Nanobody design against the damage-inducible protein CinA

A glutamate near the C-terminal end of a helix gave this site its most distinctive feature, a negative charge beside a helical surface rich in alanine and other small or aliphatic residues. The target was the damage-inducible protein CinA from Gammaproteobacteria, possibly a single domain of it, and the binder was a 118-residue nanobody.

Target sequence: MPITSAMGAQVATLAALLQARRATLATAESCTGGWVAKALTDRPGSSAWFMGGIVCYSNQAKQDLLGVPAAMLAEHGAVSEPVVQVLAAEARRRLGASLAVSISGIAGPGGGSADKPVGLVWFGWDDVSGSSTESRVFEGGREAVREQSVRHALAGCIARAESMAQCADY

Starting nanobody: QVQLVEYGGGSVQAGGYLRLSCVASGSISSFNQMGWYRQAPGKERELVASIFRRGSTLYADSVKGRFTISRDNAKNTVYLQMNSLKPEDTAVYYCAAITSGDDAELYWGQGTQVTVSS

In silico complex, binder last:
Amino acid sequence: MPITSAMGAQVATLAALLQARRATLATAESCTGGWVAKALTDRPGSSAWFMGGIVCYSNQAKQDLLGVPAAMLAEHGAVSEPVVQVLAAEARRRLGASLAVSISGIAGPGGGSADKPVGLVWFGWDDVSGSSTESRVFEGGREAVREQSVRHALAGCIARAESMAQCADY
Amino acid sequence: QVQLVEYGGGSVQAGGYLRLSCVASGSISSFNQMGWYRQAPGKERELVASIFRRGSTLYADSVKGRFTISRDNAKNTVYLQMNSLKPEDTAVYYCAAITSGDDAELYWGQGTQVTVSS
């Protein structure tokens, strides 16, 4: 991604923050399909701060790769606060990162319901200070929902990395 | 819709200083992040310094200790104090802002030339 794009500028900022904090990042992606990880690794030198990502697209993958309880998926669905909280926490733990982000959503054109409309995306972040979650309902078609999800995930990573304790000056 | 205008570029001898300012057409306290980028001829644009809504700052390694970013919310202005300038700092310097909200948008200024002669 070129730095002149919003996504490219976000990755540049995030990389500099993580390196300044001596911190690392992991991802757990469902509806974004690995797009966050792609955006991160487009930047040369990302191996210094990006530990890896897990594409947990199916409910079975969420269970097998990231330990989401089957009962949780049955009760809340994959696009839900408790599921993204587990996804982020487990990605952080399994990949040994300082911060993790998770994304699960309904990119469309189908798959929505009255309670969970097309465009609904849940986000999780997990770090040493605890976990946090957010949801959004994005406008536009499938690609637009996914792109907005990538940018929101990156914005949340930047905010959390900014809040981390700074290392002493080198 | 957001307009950013850079001021303060120019030519200076190595070891000198310059102060850039970036005036925004709207309240800068609502932006998630504002910052300075630079682009030398034949090179990719790179992040120089950022200031976040909550006041924390971030610097590229190449400018740490020499450059200082600051802001004045009342004047909707972000500054870059550049000290101990080197010929390697020669570039077009761009102000940038990333809005807060669901559709974080990136806005660029027109750029201002900084030339550091040896």

Residues were numbered sequentially along each chain, without an antibody numbering scheme. All structures and outcomes were computed rather than measured, with each effect judged by comparing predicted interfaces.

In the starting model, the nanobody's CDR2 lay against that glutamate, Glu162, and against target Thr13, Ala16 and Leu17. CDR3 reached target Ser5, Ala6, Ala9, Arg136 and Arg151, while framework residues Tyr37, Arg45 and Trp108 covered the target's N-terminal loop at Ile3 and Thr4. Each round made substitutions in the nanobody and compared the result with the best design so far, the current lead.

Round 1. Leu58 to Val in CDR2, together with Ala104 to Val in CDR3, was predicted to strengthen binding greatly. Val58 packed on target Ala16 and Leu17, as leucine had. Val104 kept the backbone hydrogen bond to target Arg151 and added packing against it. The binder's Leu47 also gained contact with target Thr13, and its Arg54 gained packing and a backbone hydrogen bond to Glu162. The round could not separate the two substitutions, and both were carried forward.

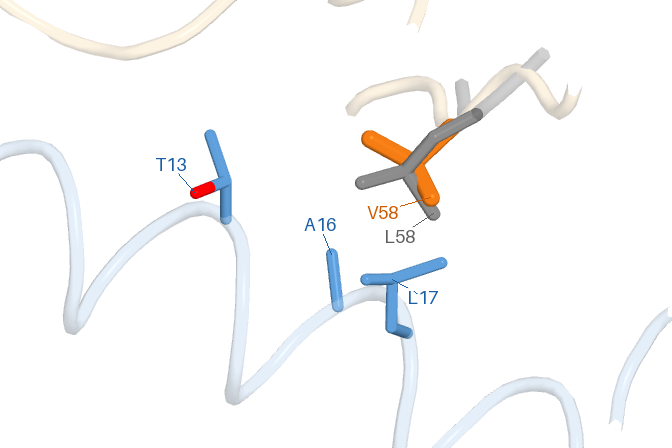
Leu58 to Val beside target Thr13, Ala16 and Leu17, with the old side chain in gray, the new one in orange and target residues in blue. The close-ups each come from a single predicted structure, whose polar contacts are dashed; a bond that most other predictions lack is treated as absent in the text.

Round 2. Gln33 to Ser in CDR1 gave a better predicted binder. Glutamine had hydrogen-bonded to and packed on target Thr13, whereas serine made no lasting contact. The binder's neighboring Asn32, however, now packed on target Ala155 and Ile158 and hydrogen-bonded to the Ala155 backbone. The shorter side chain may have let the loop settle closer. This design became the current lead.

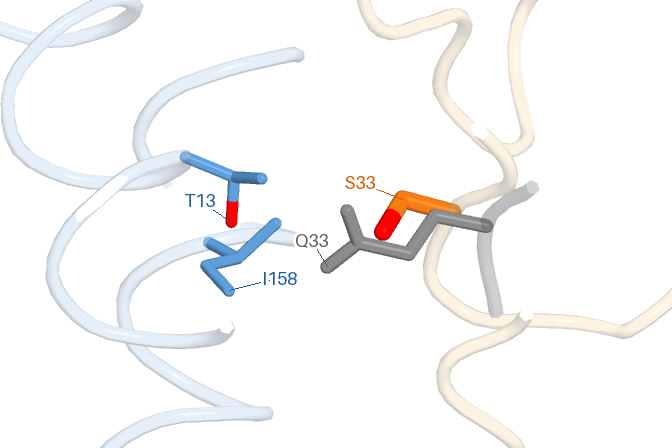
Gln33 to Ser, shown with target Thr13 and Ile158.

Round 3. With Val58 to Pro, predicted affinity was much lower. Valine had rested on target Ala16 and Leu17, but the proline variant could not be placed on the target with confidence. Proline lacks a backbone NH and restricts the chain, so it probably distorted the strand presenting this contact. Val58 stayed.

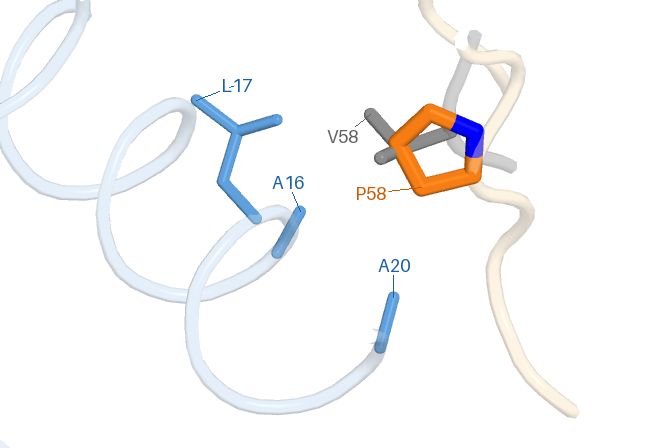
Val58 to Pro near target Ala16, Leu17 and Ala20.

Round 4. Arg53 to Lys in CDR2 left predicted binding essentially unchanged. Both residues hydrogen-bonded to target Glu162 through the backbone, and both were positively charged, which plausibly made them interchangeable. The binder's Leu106 lost its packing on target Thr4 at no evident cost. The substitution was not adopted.

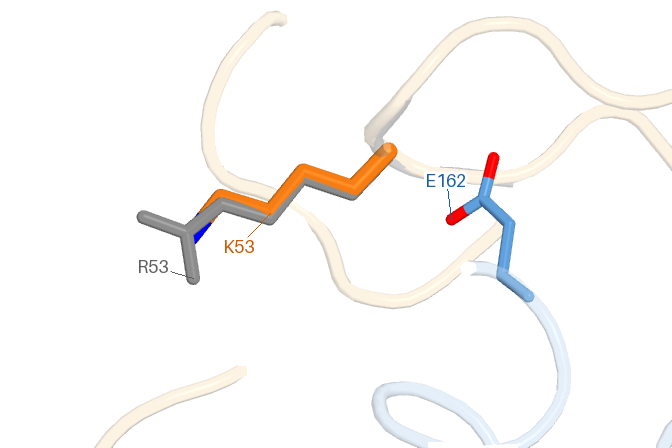
Arg53 to Lys next to target Glu162.

Round 5. Gly55 to Lys, also in CDR2, made little difference to predicted affinity. The backbone hydrogen bond to target Glu162 survived, but lysine formed no salt bridge, and the binder's Asn32 lost its hold on target Ala155. An added positive charge near the glutamate was evidently not enough by itself, and the current lead stood.

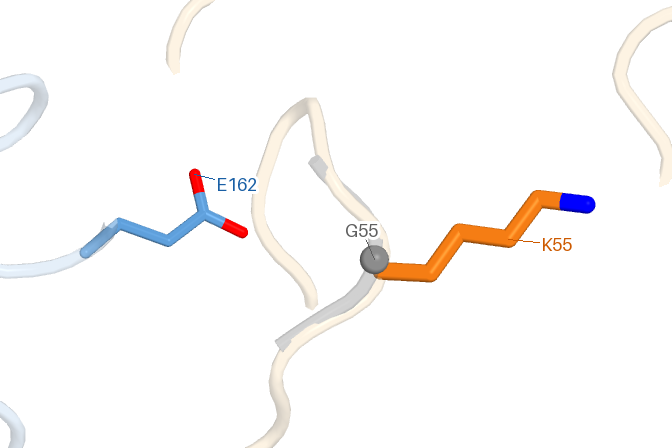
Gly55 to Lys next to target Glu162.

Round 6. Ser33 to Tyr was predicted to diminish binding sharply. Serine had made no persistent target contact, and with tyrosine the model found no reliable arrangement of the complex. Given the earlier gain from shortening glutamine, the likeliest reading was that this position had little room for bulk. Serine was retained.

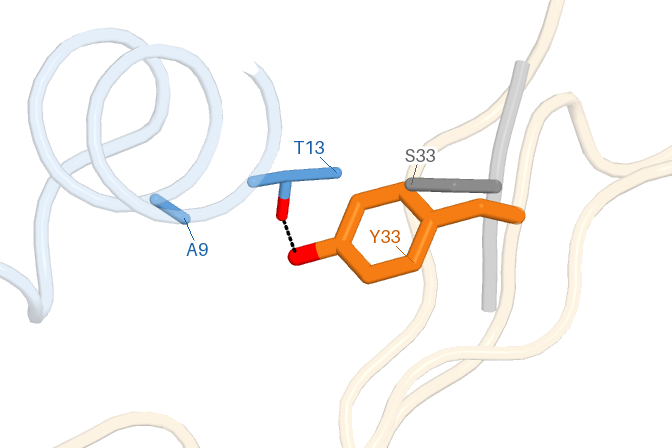
Ser33 to Tyr facing target Ala9 and Thr13.

Round 7. Arg53 to Lys combined with Val104 to Ala produced a far poorer predicted binder. Both positions kept their backbone hydrogen bonds, but alanine no longer packed on target Arg151, and the binder's Asn32 stopped packing on target Ala155. Because Lys53 alone had been neutral, the loss pointed to position 104, where valine could presumably cover the aliphatic part of the arginine. Neither substitution was kept.

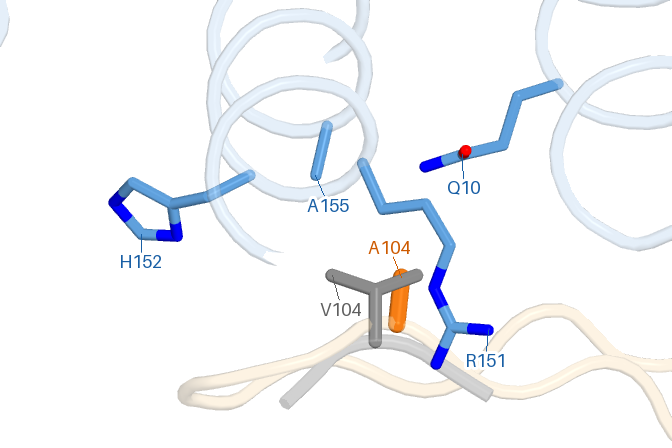
Val104 to Ala among target Gln10, Arg151, His152 and Ala155.

Round 8. Arg54 to Ile in CDR2 was predicted to weaken binding. Isoleucine preserved both the backbone hydrogen bond and the packing on target Glu162, so the contacts did not explain the decline. Loss of a long, positively charged side chain near the glutamate may have contributed. Arg54 remained.

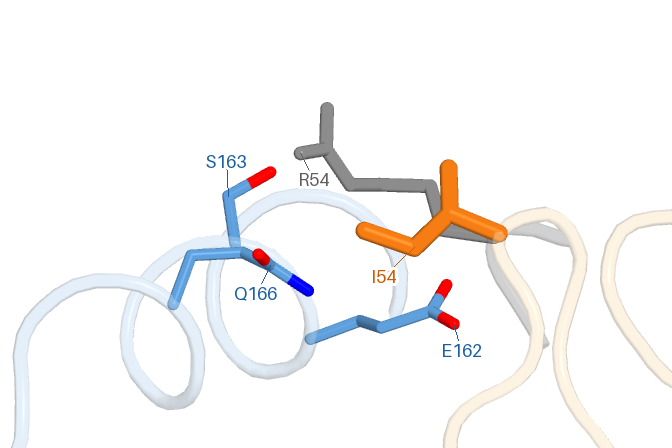
Arg54 to Ile beside target Glu162, Ser163 and Gln166.

Round 9. When Asn32 to Arg in CDR1 was paired with Arg54 to Lys, predicted affinity fell steeply. Arg32 still packed on target Ala155 but lost the hydrogen bond and the Ile158 contact, while Lys54 only grazed Glu162. The binder's Arg53 and Gly55 also lost their backbone bonds to Glu162, and Leu47 left target Thr13. CDR2 appeared to have loosened, though neither substitution could be singled out, and both were discarded.

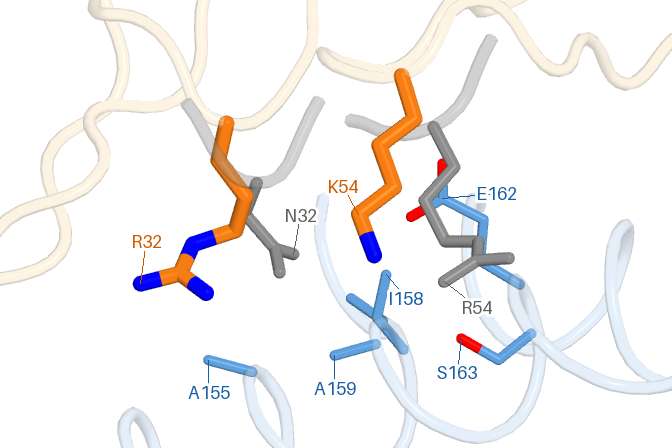
Asn32 to Arg and Arg54 to Lys, with target Ala155, Ile158, Ala159, Glu162 and Ser163.

Round 10. Gly55 to Tyr, made alongside Ile98 to Thr in CDR3, was predicted to weaken binding severely. Gly55 had bonded to target Glu162 through its backbone and Ile98 had packed on target Ala9 and Gln10, but the variant yielded no dependable complex. Either an aromatic ring in the CDR2 turn or a smaller, more polar residue at 98 could have been responsible. The current lead was unchanged.

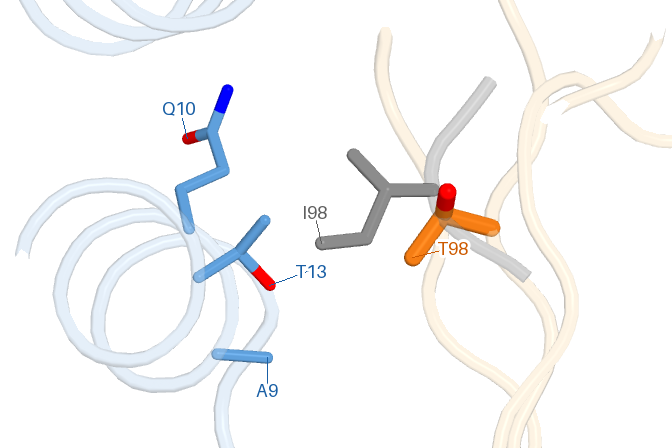
Ile98 to Thr above target Ala9, Gln10 and Thr13.

Round 11. Ile98 to Leu was predicted to boost binding. Leucine kept the packing on target Ala9 and Gln10 and extended it to Ala6, while the binder's Val104 gained contact with Gln10. Branching farther from the backbone seemingly suited this shallow helical face. The gain came even though the binder's Asn32 lost its contacts with target Ala155 and Ile158, suggesting that these were dispensable. The variant became the current lead.

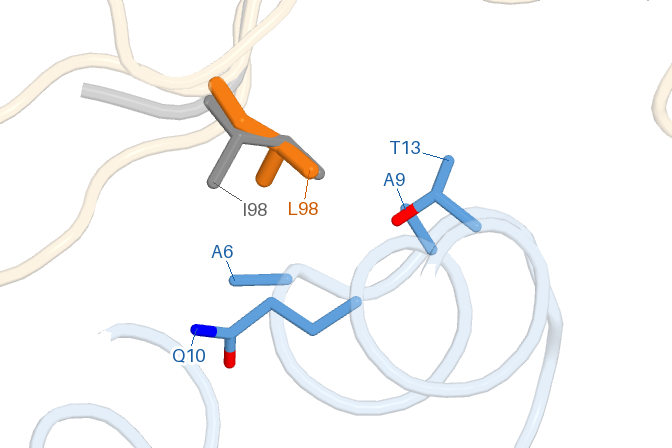
Ile98 to Leu against target Ala6, Ala9, Gln10 and Thr13.

Round 12. Leu106 to Arg in CDR3 made for a much poorer predicted binder. Leucine had packed across target Thr4, Ser5, Ala6 and Ala9, where the N-terminal loop entered the helix, and arginine left the binding mode uncertain. These small, uncharged residues probably offered nothing to compensate a buried charge. Leu106 was kept.

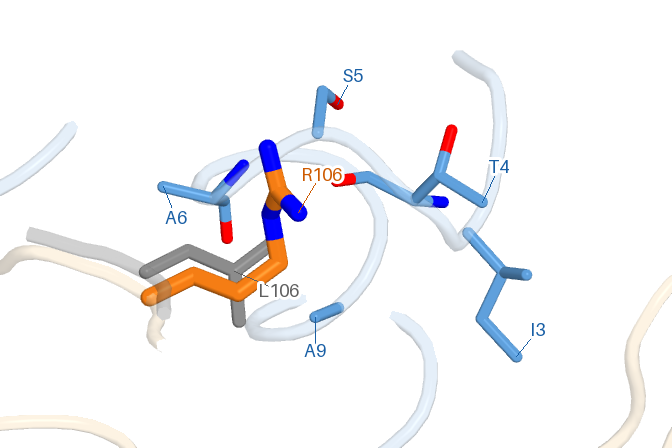
Leu106 to Arg near target Ile3, Thr4, Ser5, Ala6 and Ala9.

Round 13. Predicted affinity was far lower after Leu98 to Gln. Firm packing on target Ala6, Ala9 and Gln10 gave way to glancing contact with these residues and Thr13, and the binder's Leu47 and Arg54 lost their contacts with target Thr13 and Glu162, respectively. A salt bridge from binder Asp102 to target Arg136 and a backbone bond from Val104 to target Arg151 did not compensate. The patch apparently needed a hydrophobic partner, and leucine stayed.

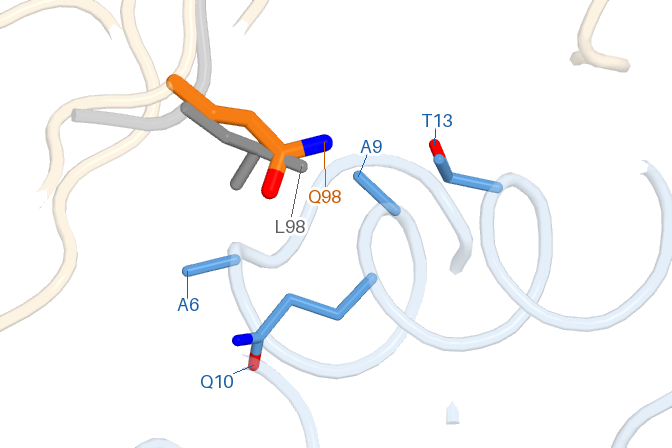
Leu98 to Gln against target Ala6, Ala9, Gln10 and Thr13.

Round 14. Leu106 to Tyr was predicted to diminish binding markedly. In place of leucine's packing on target Thr4, Ser5, Ala6 and Ala9, no credible bound structure emerged. Taken with the arginine result, this suggested a space that fitted a compact aliphatic group but not a larger or more polar one. The substitution was dropped.

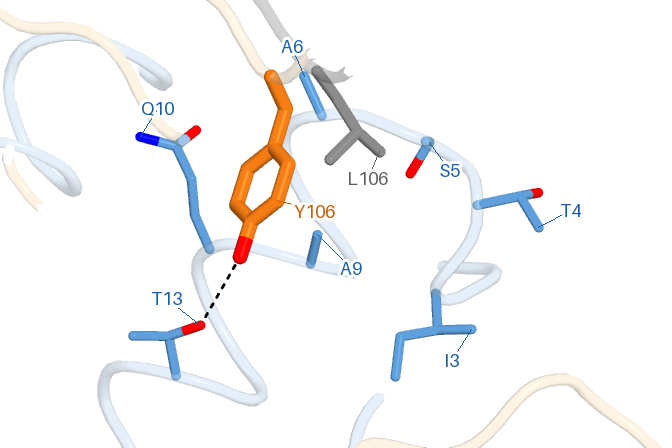
Leu106 to Tyr, with target Ile3 to Ala6, Ala9, Gln10 and Thr13.

Round 15. Arg53 to Asp lowered predicted affinity substantially. In the current lead, arginine made only marginal contact with target Glu162, but aspartate brought a negative charge close to it. Repulsion was the likely cause, consistent with the earlier tolerance of lysine. Binder Asp102 gained a salt bridge to target Arg136 without offsetting the loss, and Arg53 was retained.

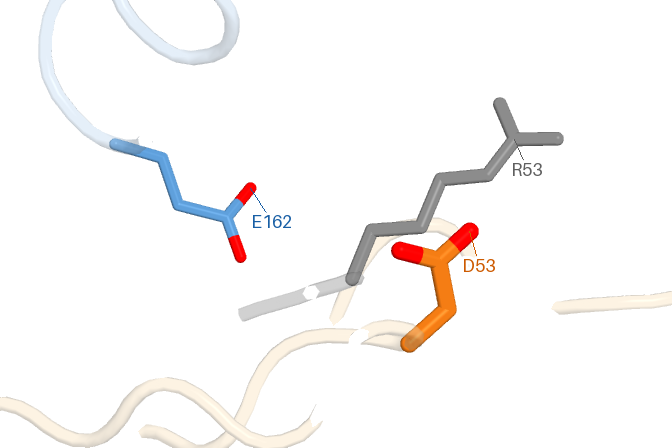
Arg53 to Asp next to target Glu162.

Round 16. Ser56 to Lys in CDR2 was predicted to weaken binding considerably. The serine hydroxyl had hydrogen-bonded to both target Arg21 and Glu162. Lysine packed on both and kept the backbone bond to Glu162, but gave up the side-chain bonds and placed its positive charge near Arg21, which probably explained the decline. Gains by binder Asp102 and Val104 at target Arg136 and Arg151 did not make up for it. Ser56 stayed.

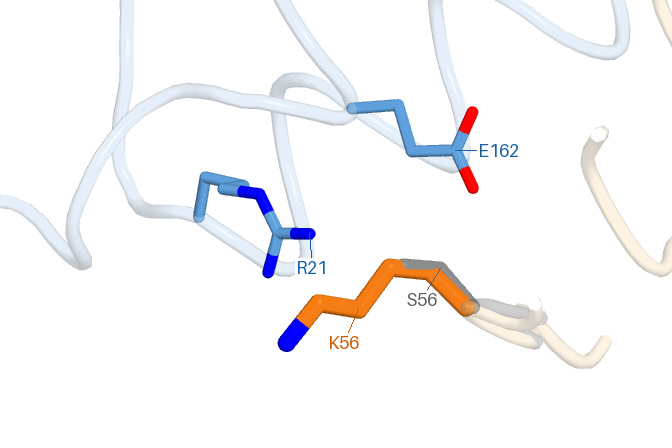
Ser56 to Lys with target Arg21 and Glu162.

Round 17. Arg54 to Tyr together with Val104 to Ile gave a poorer predicted binder. Tyr54 kept arginine's contacts with target Glu162. Ile104 still packed on target Arg151, lost Gln10, and gained Ala155 and a backbone bond to Arg151, while binder Asp102 paired with target Arg136. The contacts offered no clear explanation, and the two effects could not be separated. Neither substitution was carried forward.

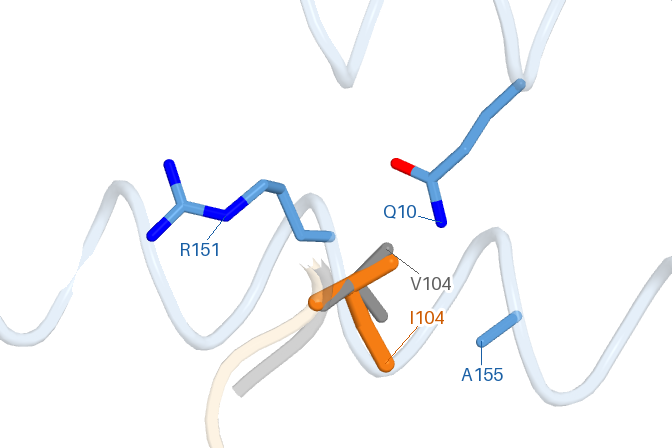
Val104 to Ile among target Gln10, Arg151 and Ala155.

The best design overall was that of round 11, carrying Gln33 to Ser, Leu58 to Val, Ile98 to Leu and Ala104 to Val. Its predicted affinity was far higher than that of the starting nanobody, and its interface was modelled with confidence.

Final nanobody: QVQLVEYGGGSVQAGGYLRLSCVASGSISSFNSMGWYRQAPGKERELVASIFRRGSTVYADSVKGRFTISRDNAKNTVYLQMNSLKPEDTAVYYCAALTSGDDVELYWGQGTQVTVSS

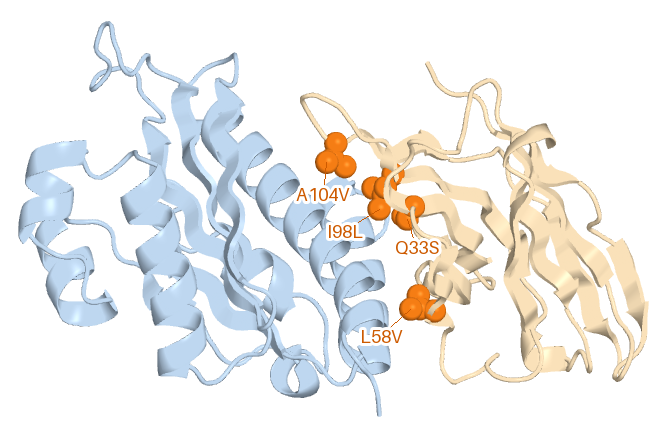
The final complex, with the target in pale blue, the binder in pale orange and side chains that differ from the start as orange spheres.

The predictions favored a binder that covered the target's small helical residues with medium-sized aliphatic side chains: Leu98 on Ala6, Ala9 and Gln10, Leu106 from Thr4 to Ala9, Val104 on Gln10 and Arg151, and Val58 on Ala16 and Leu17. Around target Glu162 they favored CDR2 backbone hydrogen bonds, arginine at 54, arginine or lysine at 53, and a small hydroxyl at 56 that also reached target Arg21. Binder positions that were never varied completed the modelled interface, with Tyr37, Arg45 and Trp108 on the target's N-terminal loop, Leu47 and Phe52 on its helices, and Asp103 in a salt bridge with Arg151. The predictions argued against bulk at 33, proline at 58, a polar residue at 98, large or charged residues at 106, alanine at 104, and like charges placed beside target Glu162 or Arg21.